# A minibinder against a universal stress protein from Aeromicrobium

Target, the Aeromicrobium universal stress protein: MTIAIAYRPDPYGQAAVEFAVEEALRRDATVLVVNVVGPGPDGTTPPPADLSDVTARLDRAGIAHDVAQVEDHDVVGAVVDVLEDRGAELLIIGMRKRTPVGKLIMGAVAQRLMLDTSIPVVAVKAP

Starting binder: GKIPKDEEAKVLVFFKGKPVFAADGKNKEYFKKLLKNLKKEDKEEVYKTLLSIFERFPESEKKYKEVMLQ

Predicted complex (target, then binder):
């Protein structure tokens, strides 16, 4: 059984990681860490996320895991494709409260993932 | 609204594009409304598929089961 995290290196991504660790232990599941980067509004693509903290956390928990780090202009489509290719049965994402400045970045992607995936999606709110 | 108004819920679960579970939330009436339009088979499928998650939130699990068994 494979549980996927759609991961970003921010406090919301960390909340998703912690939820996924406990769930993987309860289910005896493998964790798939998915990170997709693509061109921002200015046409530049950010560097791939540093996943060392996440993989170290999974190692310390004794959880089998794998990484899918992909560059694509269609972030949601790329995540869905990885989930299907790797046979993920649960997707865990971070959820952020809407803000006047940082509004909608994670909200828009998260909303489309909830609509476009065929597997259950768990949205975890950061403390 | 279509999205839960319970700002205290720490976990929301979506299944087949629909919100199906809200954990640690205090809005009992919204939770009943959320599940009102699901077919009995769909409520049972959600419960079986997400049992491990429901067990992490016993108070919310109890409320879900009460609606499922109606």

All structures and effects described here were computed, and none was confirmed by experiment.

## The paired strand and the adjacent helix

The first step, V11->W + T49->F, ranked far worse than the starting design. Binder V11 had rested against target F19, while T49, on the binder's second helix, had only grazed target R27 and P120. With both enlarged, the binder had no reliable placement. One or both rings may have been too bulky for the space.

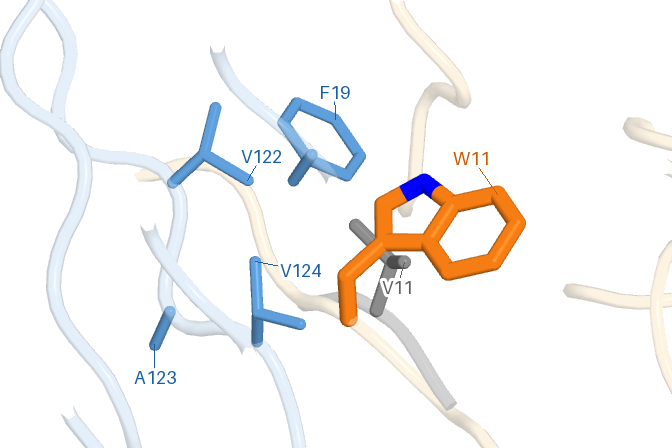
The V11->W swap beside target F19, V122, A123 and V124, with the old side chain gray, the new one orange and target residues blue. Here and below, any dashes link polar atoms that lie close in one sampled model; the text goes by what most predictions agree on, which may be fewer bonds.

For L12->A + F15->Y, both on the binder's first strand, the predicted effect was strongly negative. A12 kept the backbone hydrogen bond to target A123 but touched target V101 instead of M95, and Y15 added target I119 to its contact with P120. The binder shifted, gaining some packing while its V13 and L50 lost theirs. Strand pairing alone was evidently not enough.

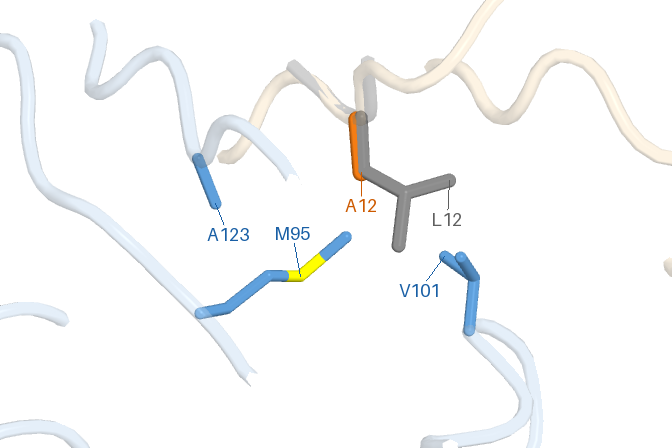
The L12->A swap with target M95, V101 and A123.

K5->Y + T49->I + R56->K was predicted to be helpful and became the baseline. Binder I49 packed against target L90 and P120, a nonpolar patch that should suit isoleucine better than threonine. Binder R56 had touched target F19, E22 and R26 and paired with E23, whereas K56 made just a salt bridge to E22. Neither residue at loop position 5 held a steady contact. The binder also shifted, so no single swap could be credited.

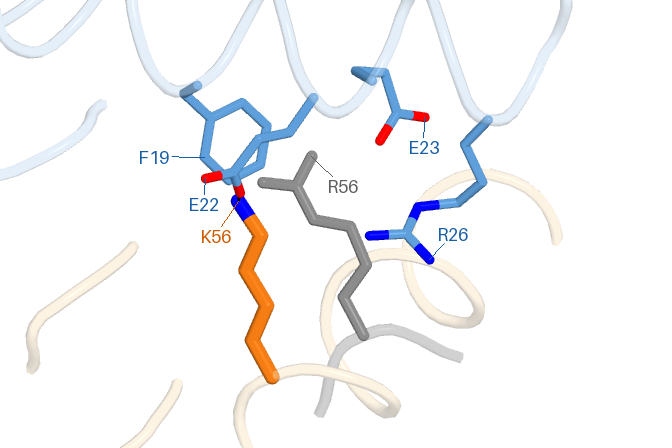
The R56->K swap with target F19, E22, E23 and R26.

A9->W + F14->W + K56->H was predicted to be highly damaging, and no dependable complex emerged. In the baseline, binder A9 had brushed target K125, and F14 had lain against target M114 while pairing its backbone with V121. Tryptophan may have crowded either site, and histidine, shorter and mostly neutral, was a poor substitute for lysine opposite target E22.

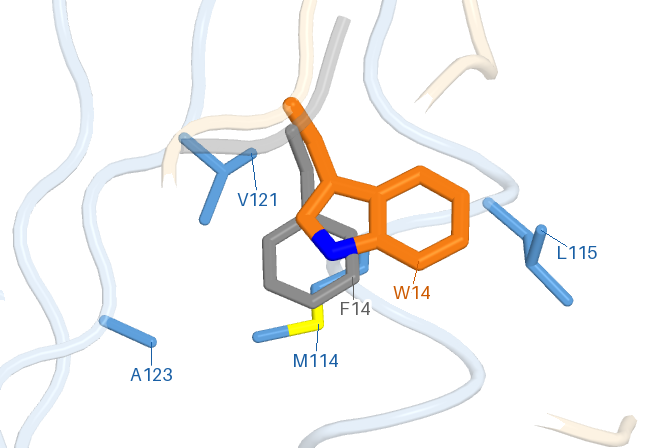
The F14->W swap with target M114, L115, V121 and A123.

L12->Q + M68->F was expected to enhance affinity, and both swaps were carried forward. Binder Q12 retained the backbone bond to target A123 without leucine's packing on M95, while position 68, in the third helix, had no steady contact before or after. The gains lay elsewhere: binder I3 met target L115, F15 met target I119, and G17 formed a backbone bond with target M114, although E7 lost its bond to target K125. The benefit may therefore have been indirect.

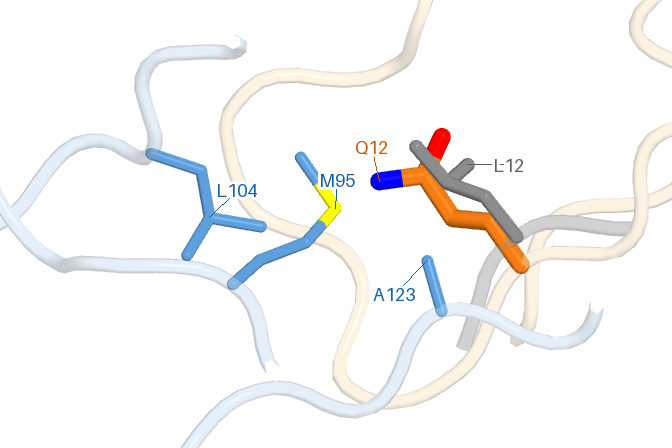
The L12->Q swap with target M95, L104 and A123.

## The N-terminal loop and the charged end of the helix

Y5->K + D6->G + A9->S + K56->L ranked far worse, with no trustworthy binding arrangement. By now the baseline's Y5 lay against target M95, L104 and M106 and hydrogen-bonded to the M106 backbone, whereas its D6 and A9 hardly reached the target. Losing that ring and the binder's salt bridge to target E22 were plausible causes, and glycine may have loosened the loop.

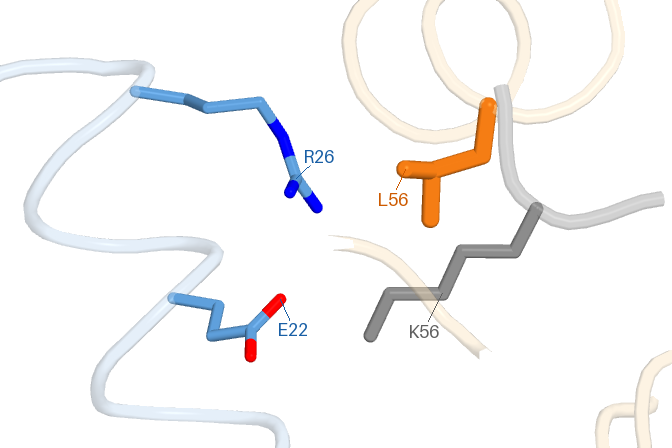
The K56->L swap with target E22 and R26.

The predicted effect of K2->H + F14->P + K56->Q was also strongly negative, again leaving the binder's position uncertain. Binder K2 had only skimmed target Q111, but F14 had packed against target M106, M114 and A123 and paired with V121. Proline lacks both the aromatic ring and the backbone NH used in strand pairing, making it a likely culprit. Glutamine also removed the charge facing target E22.

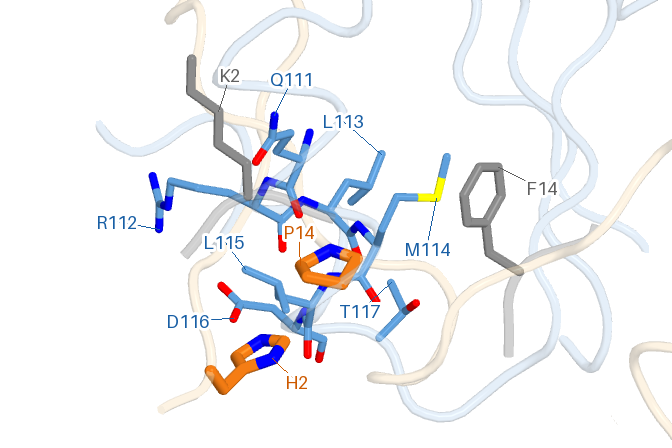
The F14->P and K2->H swaps, laid onto the baseline's pose, with target residues Q111 through T117.

V11->S + S52->P was expected to reduce affinity sharply. The binder's small, polar S11 barely reached target F19, against which valine had packed. Binder S52 had hydrogen-bonded to target E23 and touched R26, whereas P52 lay against target R27 instead. Proline has no hydroxyl to offer and tends to distort a helix, so either swap could have contributed.

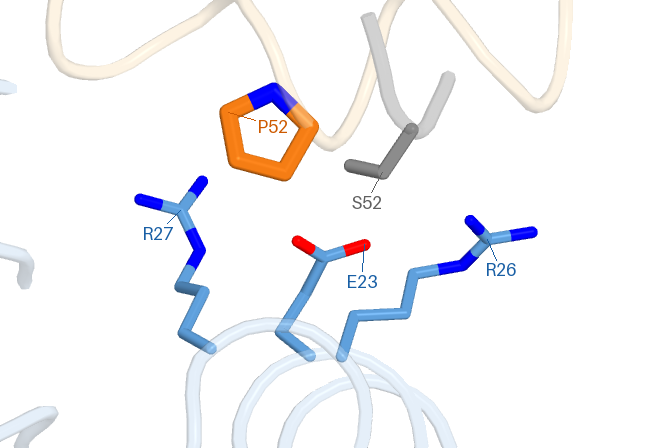
The S52->P swap with target E23, R26 and R27.

E7->Y + S52->K was predicted to be harmful. Binder Y7 still touched target K103 but could not replace glutamate's salt bridge. Binder K52 gave up the hydrogen bond to target E23 and lay against R26 and R27, probably an uncomfortable setting for another positive charge. Binder F14 also lost contact with target M106.

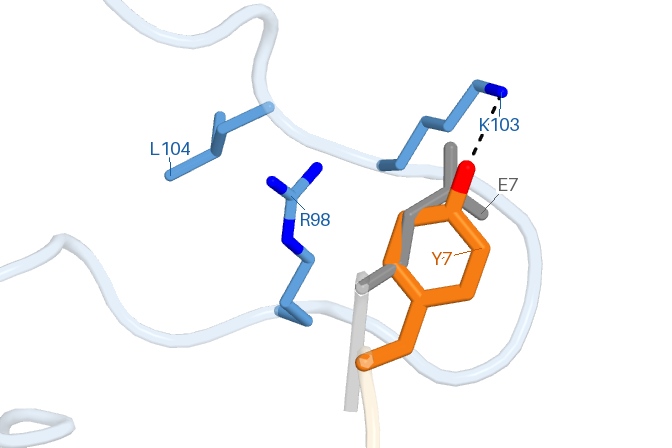
The E7->Y swap with target R98, K103 and L104.

## The strand's side chains and the loop's hydrophobic contacts

K2->E + Q12->V + F15->W + K56->R ranked far below the baseline. Binder E2 had no steady contact, V12 kept the backbone pairing, and W15 held target P120 but lost I119. Binder R56 recovered its broad contacts around target F19 and E23, close to the like-charged R26. Meanwhile, binder I3 and Y5 lost target L115 and M106, respectively, which may have outweighed anything arginine added.

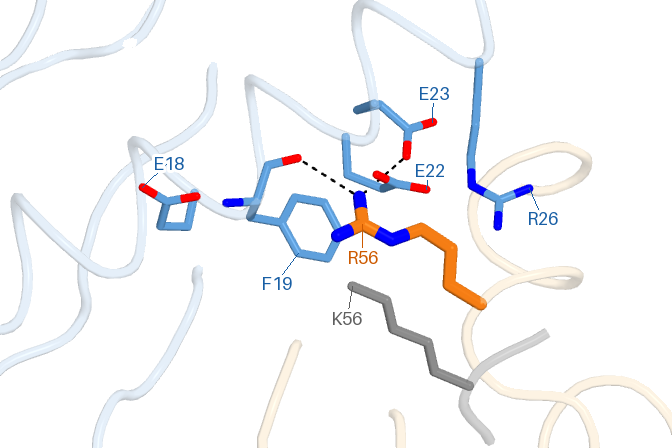
The K56->R swap with target E18, F19, E22, E23 and R26.

K10->Y + Q12->L + K48->Q was predicted to be very damaging. Binder positions 10 and 12 kept their backbone bonds to target K125 and A123, and leucine regained target M95. The backbone bond involving binder position 48 moved from target R27 to R26. However, binder I3 lost target L115, and both Y5 and F14 lost target M106, suggesting that local packing had come at the expense of the neighboring hydrophobic patch.

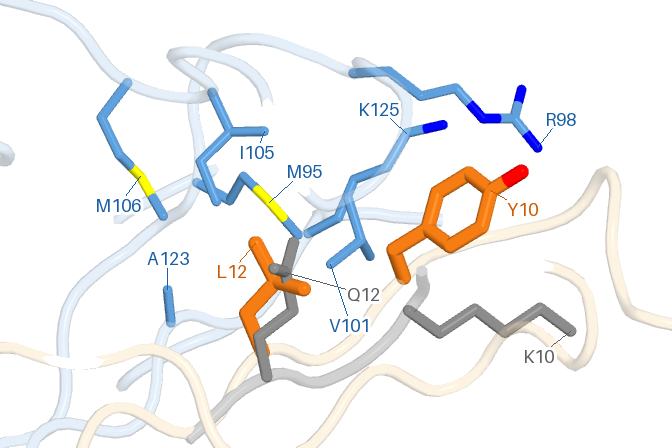
The Q12->L and K10->Y swaps with target M95, R98, V101, I105, M106, A123 and K125.

I3->S + E7->S + Q12->Y was expected to reduce affinity greatly. Binder I3 had packed on target M114 and L115 and made a backbone bond to Q111, none of which serine kept. Binder S7 traded the salt bridge with target K103 for a backbone bond to K125. Although Y12 reached target M95, binder Y5 lost target M106, so the loop's hold appeared weaker at several points.

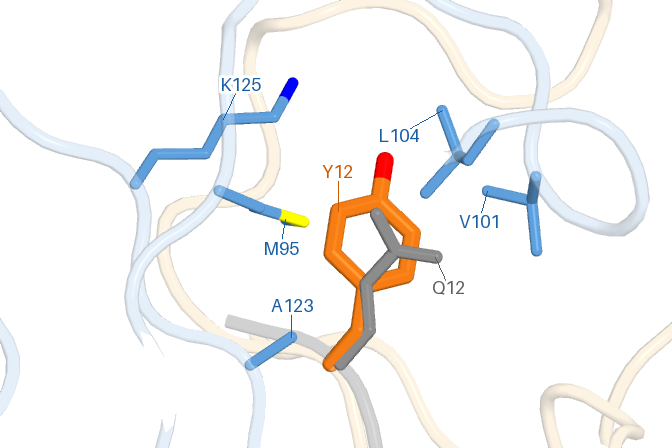
The Q12->Y swap with target M95, V101, L104, A123 and K125.

For D6->P + E8->K + I49->M, the predicted effect was large and negative. Binder P6 touched target P127, while K8 lost glutamate's faint contact with target K125, possibly through charge repulsion. In the helix, M49 kept target P120 and gained a backbone bond to R27 but no longer packed on L90. The binder shifted, and its I3 and Y5 again lost target L115 and M106.

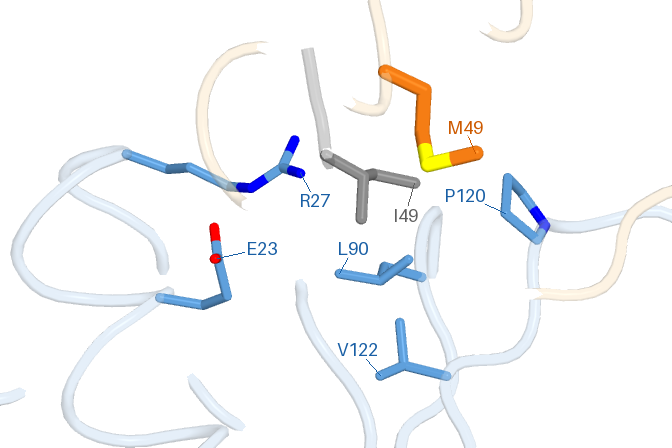
The I49->M swap with target E23, R27, L90, P120 and V122.

## Charges around the rim

K2->E + E55->Q + K56->R ranked worse than the baseline. Binder position 2 still only grazed target Q111. Binder Q55 reduced a salt bridge with target R26 to a hydrogen bond, and R56 exchanged lysine's salt bridge to target E22 for one to E23, with wider packing. Binder E45 also left target P120. Once more, a richer set of arginine contacts did not bring a better ranking.

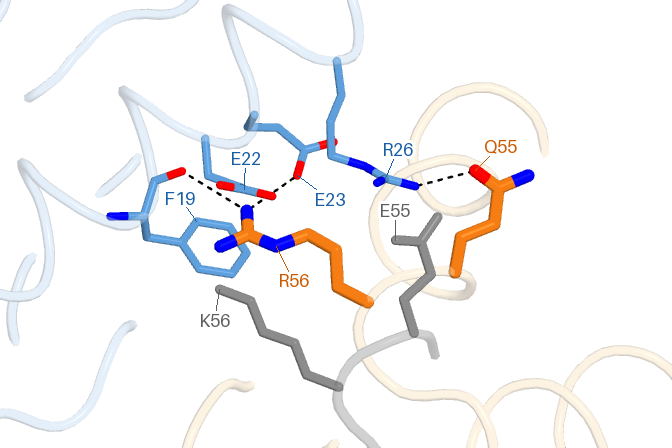
The K56->R and E55->Q swaps with target F19, E22, E23 and R26.

K2->E + E8->D + D24->E + L51->K was predicted to be advantageous and became the baseline. Binder D8 formed a salt bridge with target K103, where the longer glutamate had only brushed K125. Binder E2 remained marginal, and positions 24 and 51 had no steady contact before or after. Binder I49 and S52 gained hydrogen bonds to target R27 and R26, respectively, although E55 lost its salt bridge and binder K26 came near the like-charged target K103. The new ion pair was a plausible contributor, but was never tested alone.

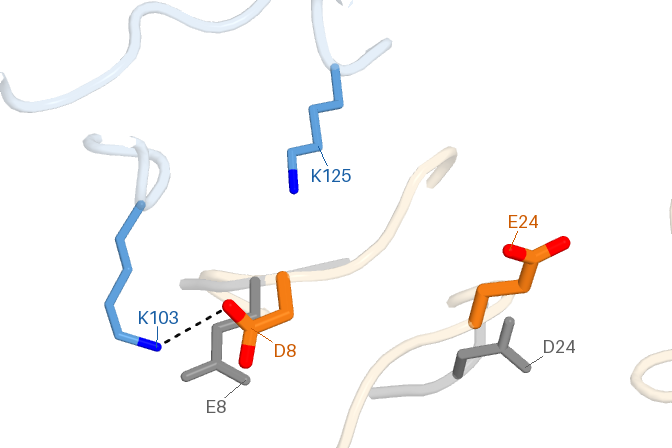
The E8->D and D24->E swaps with target K103 and K125.

Y5->V + K10->R was predicted to be harmful. Binder Y5 had packed on target M95, I105 and M106 and hydrogen-bonded to the M106 backbone, while the smaller valine touched only L104 and M106. Binder R10 preserved the pairing with target K125. The binder also lost E7's backbone bond to target L104 and D8's salt bridge, suggesting that tyrosine had helped to position the whole loop.

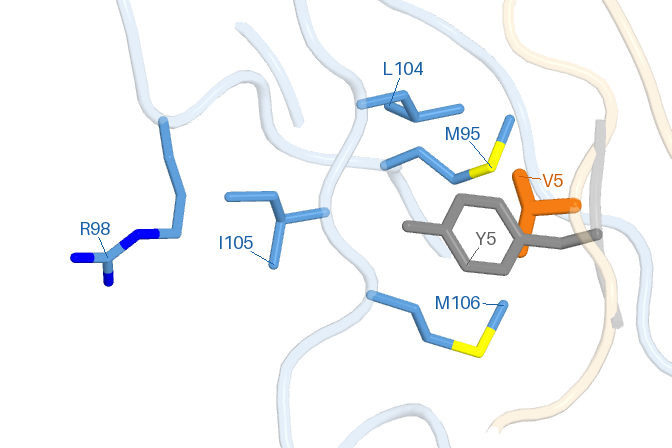
The Y5->V swap with target M95, R98, L104, I105 and M106.

## The assembled interface

The best design combined K5->Y + T49->I + R56->K, then L12->Q + M68->F, then K2->E + E8->D + D24->E + L51->K. It ranked far better than the start, with a confidently predicted interface.

Final binder: GEIPYDEDAKVQVFFKGKPVFAAEGKNKEYFKKLLKNLKKEDKEEVYKILKSIFEKFPESEKKYKEVFLQ

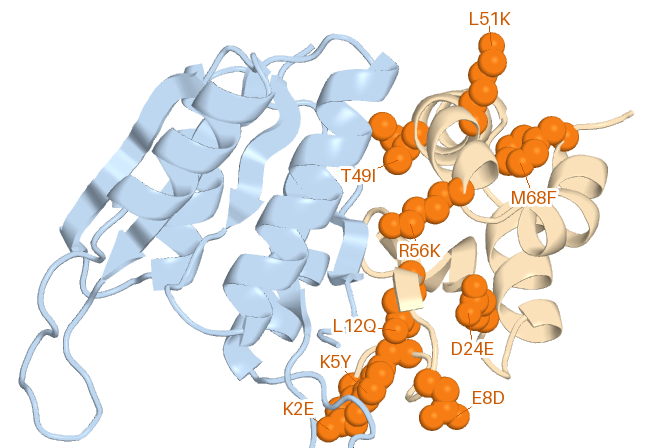
The whole final complex, with the target pale blue, the binder pale orange and side chains that differ from the start shown as orange spheres.

Because every step combined swaps, the preferences at individual positions remained inferences. The predictions favored a binder strand pairing through positions 10, 12 and 14 with target K125, A123 and V121, extended by G17 against target M114. Its side chains were a compact hydrophobic V11 on target F19, glutamine at 12 beside target M95, and phenylalanines at 14, on target M106 and M114, and at 15, on target I119 and P120.

In the binder's loop, they favored a hydrophobic I3 on target M114 and L115, tyrosine at 5 against target M95, I105 and M106, and acids at 7 and 8 near target K103. In the helix, they favored I49 on target L90 and P120, I53 on target F19, a small hydrogen-bonding S52 by target E23 and R26, and lysine at 56 opposite target E22.

The features to avoid, judging by the lower-ranked variants, were tryptophan in the paired strand, proline in that strand or the helix, small replacements for the hydrophobic anchors, and new positive charges facing the target's basic residues. Above all, the predictions disfavored local gains that came with the loop losing its hold on target M106 and L115.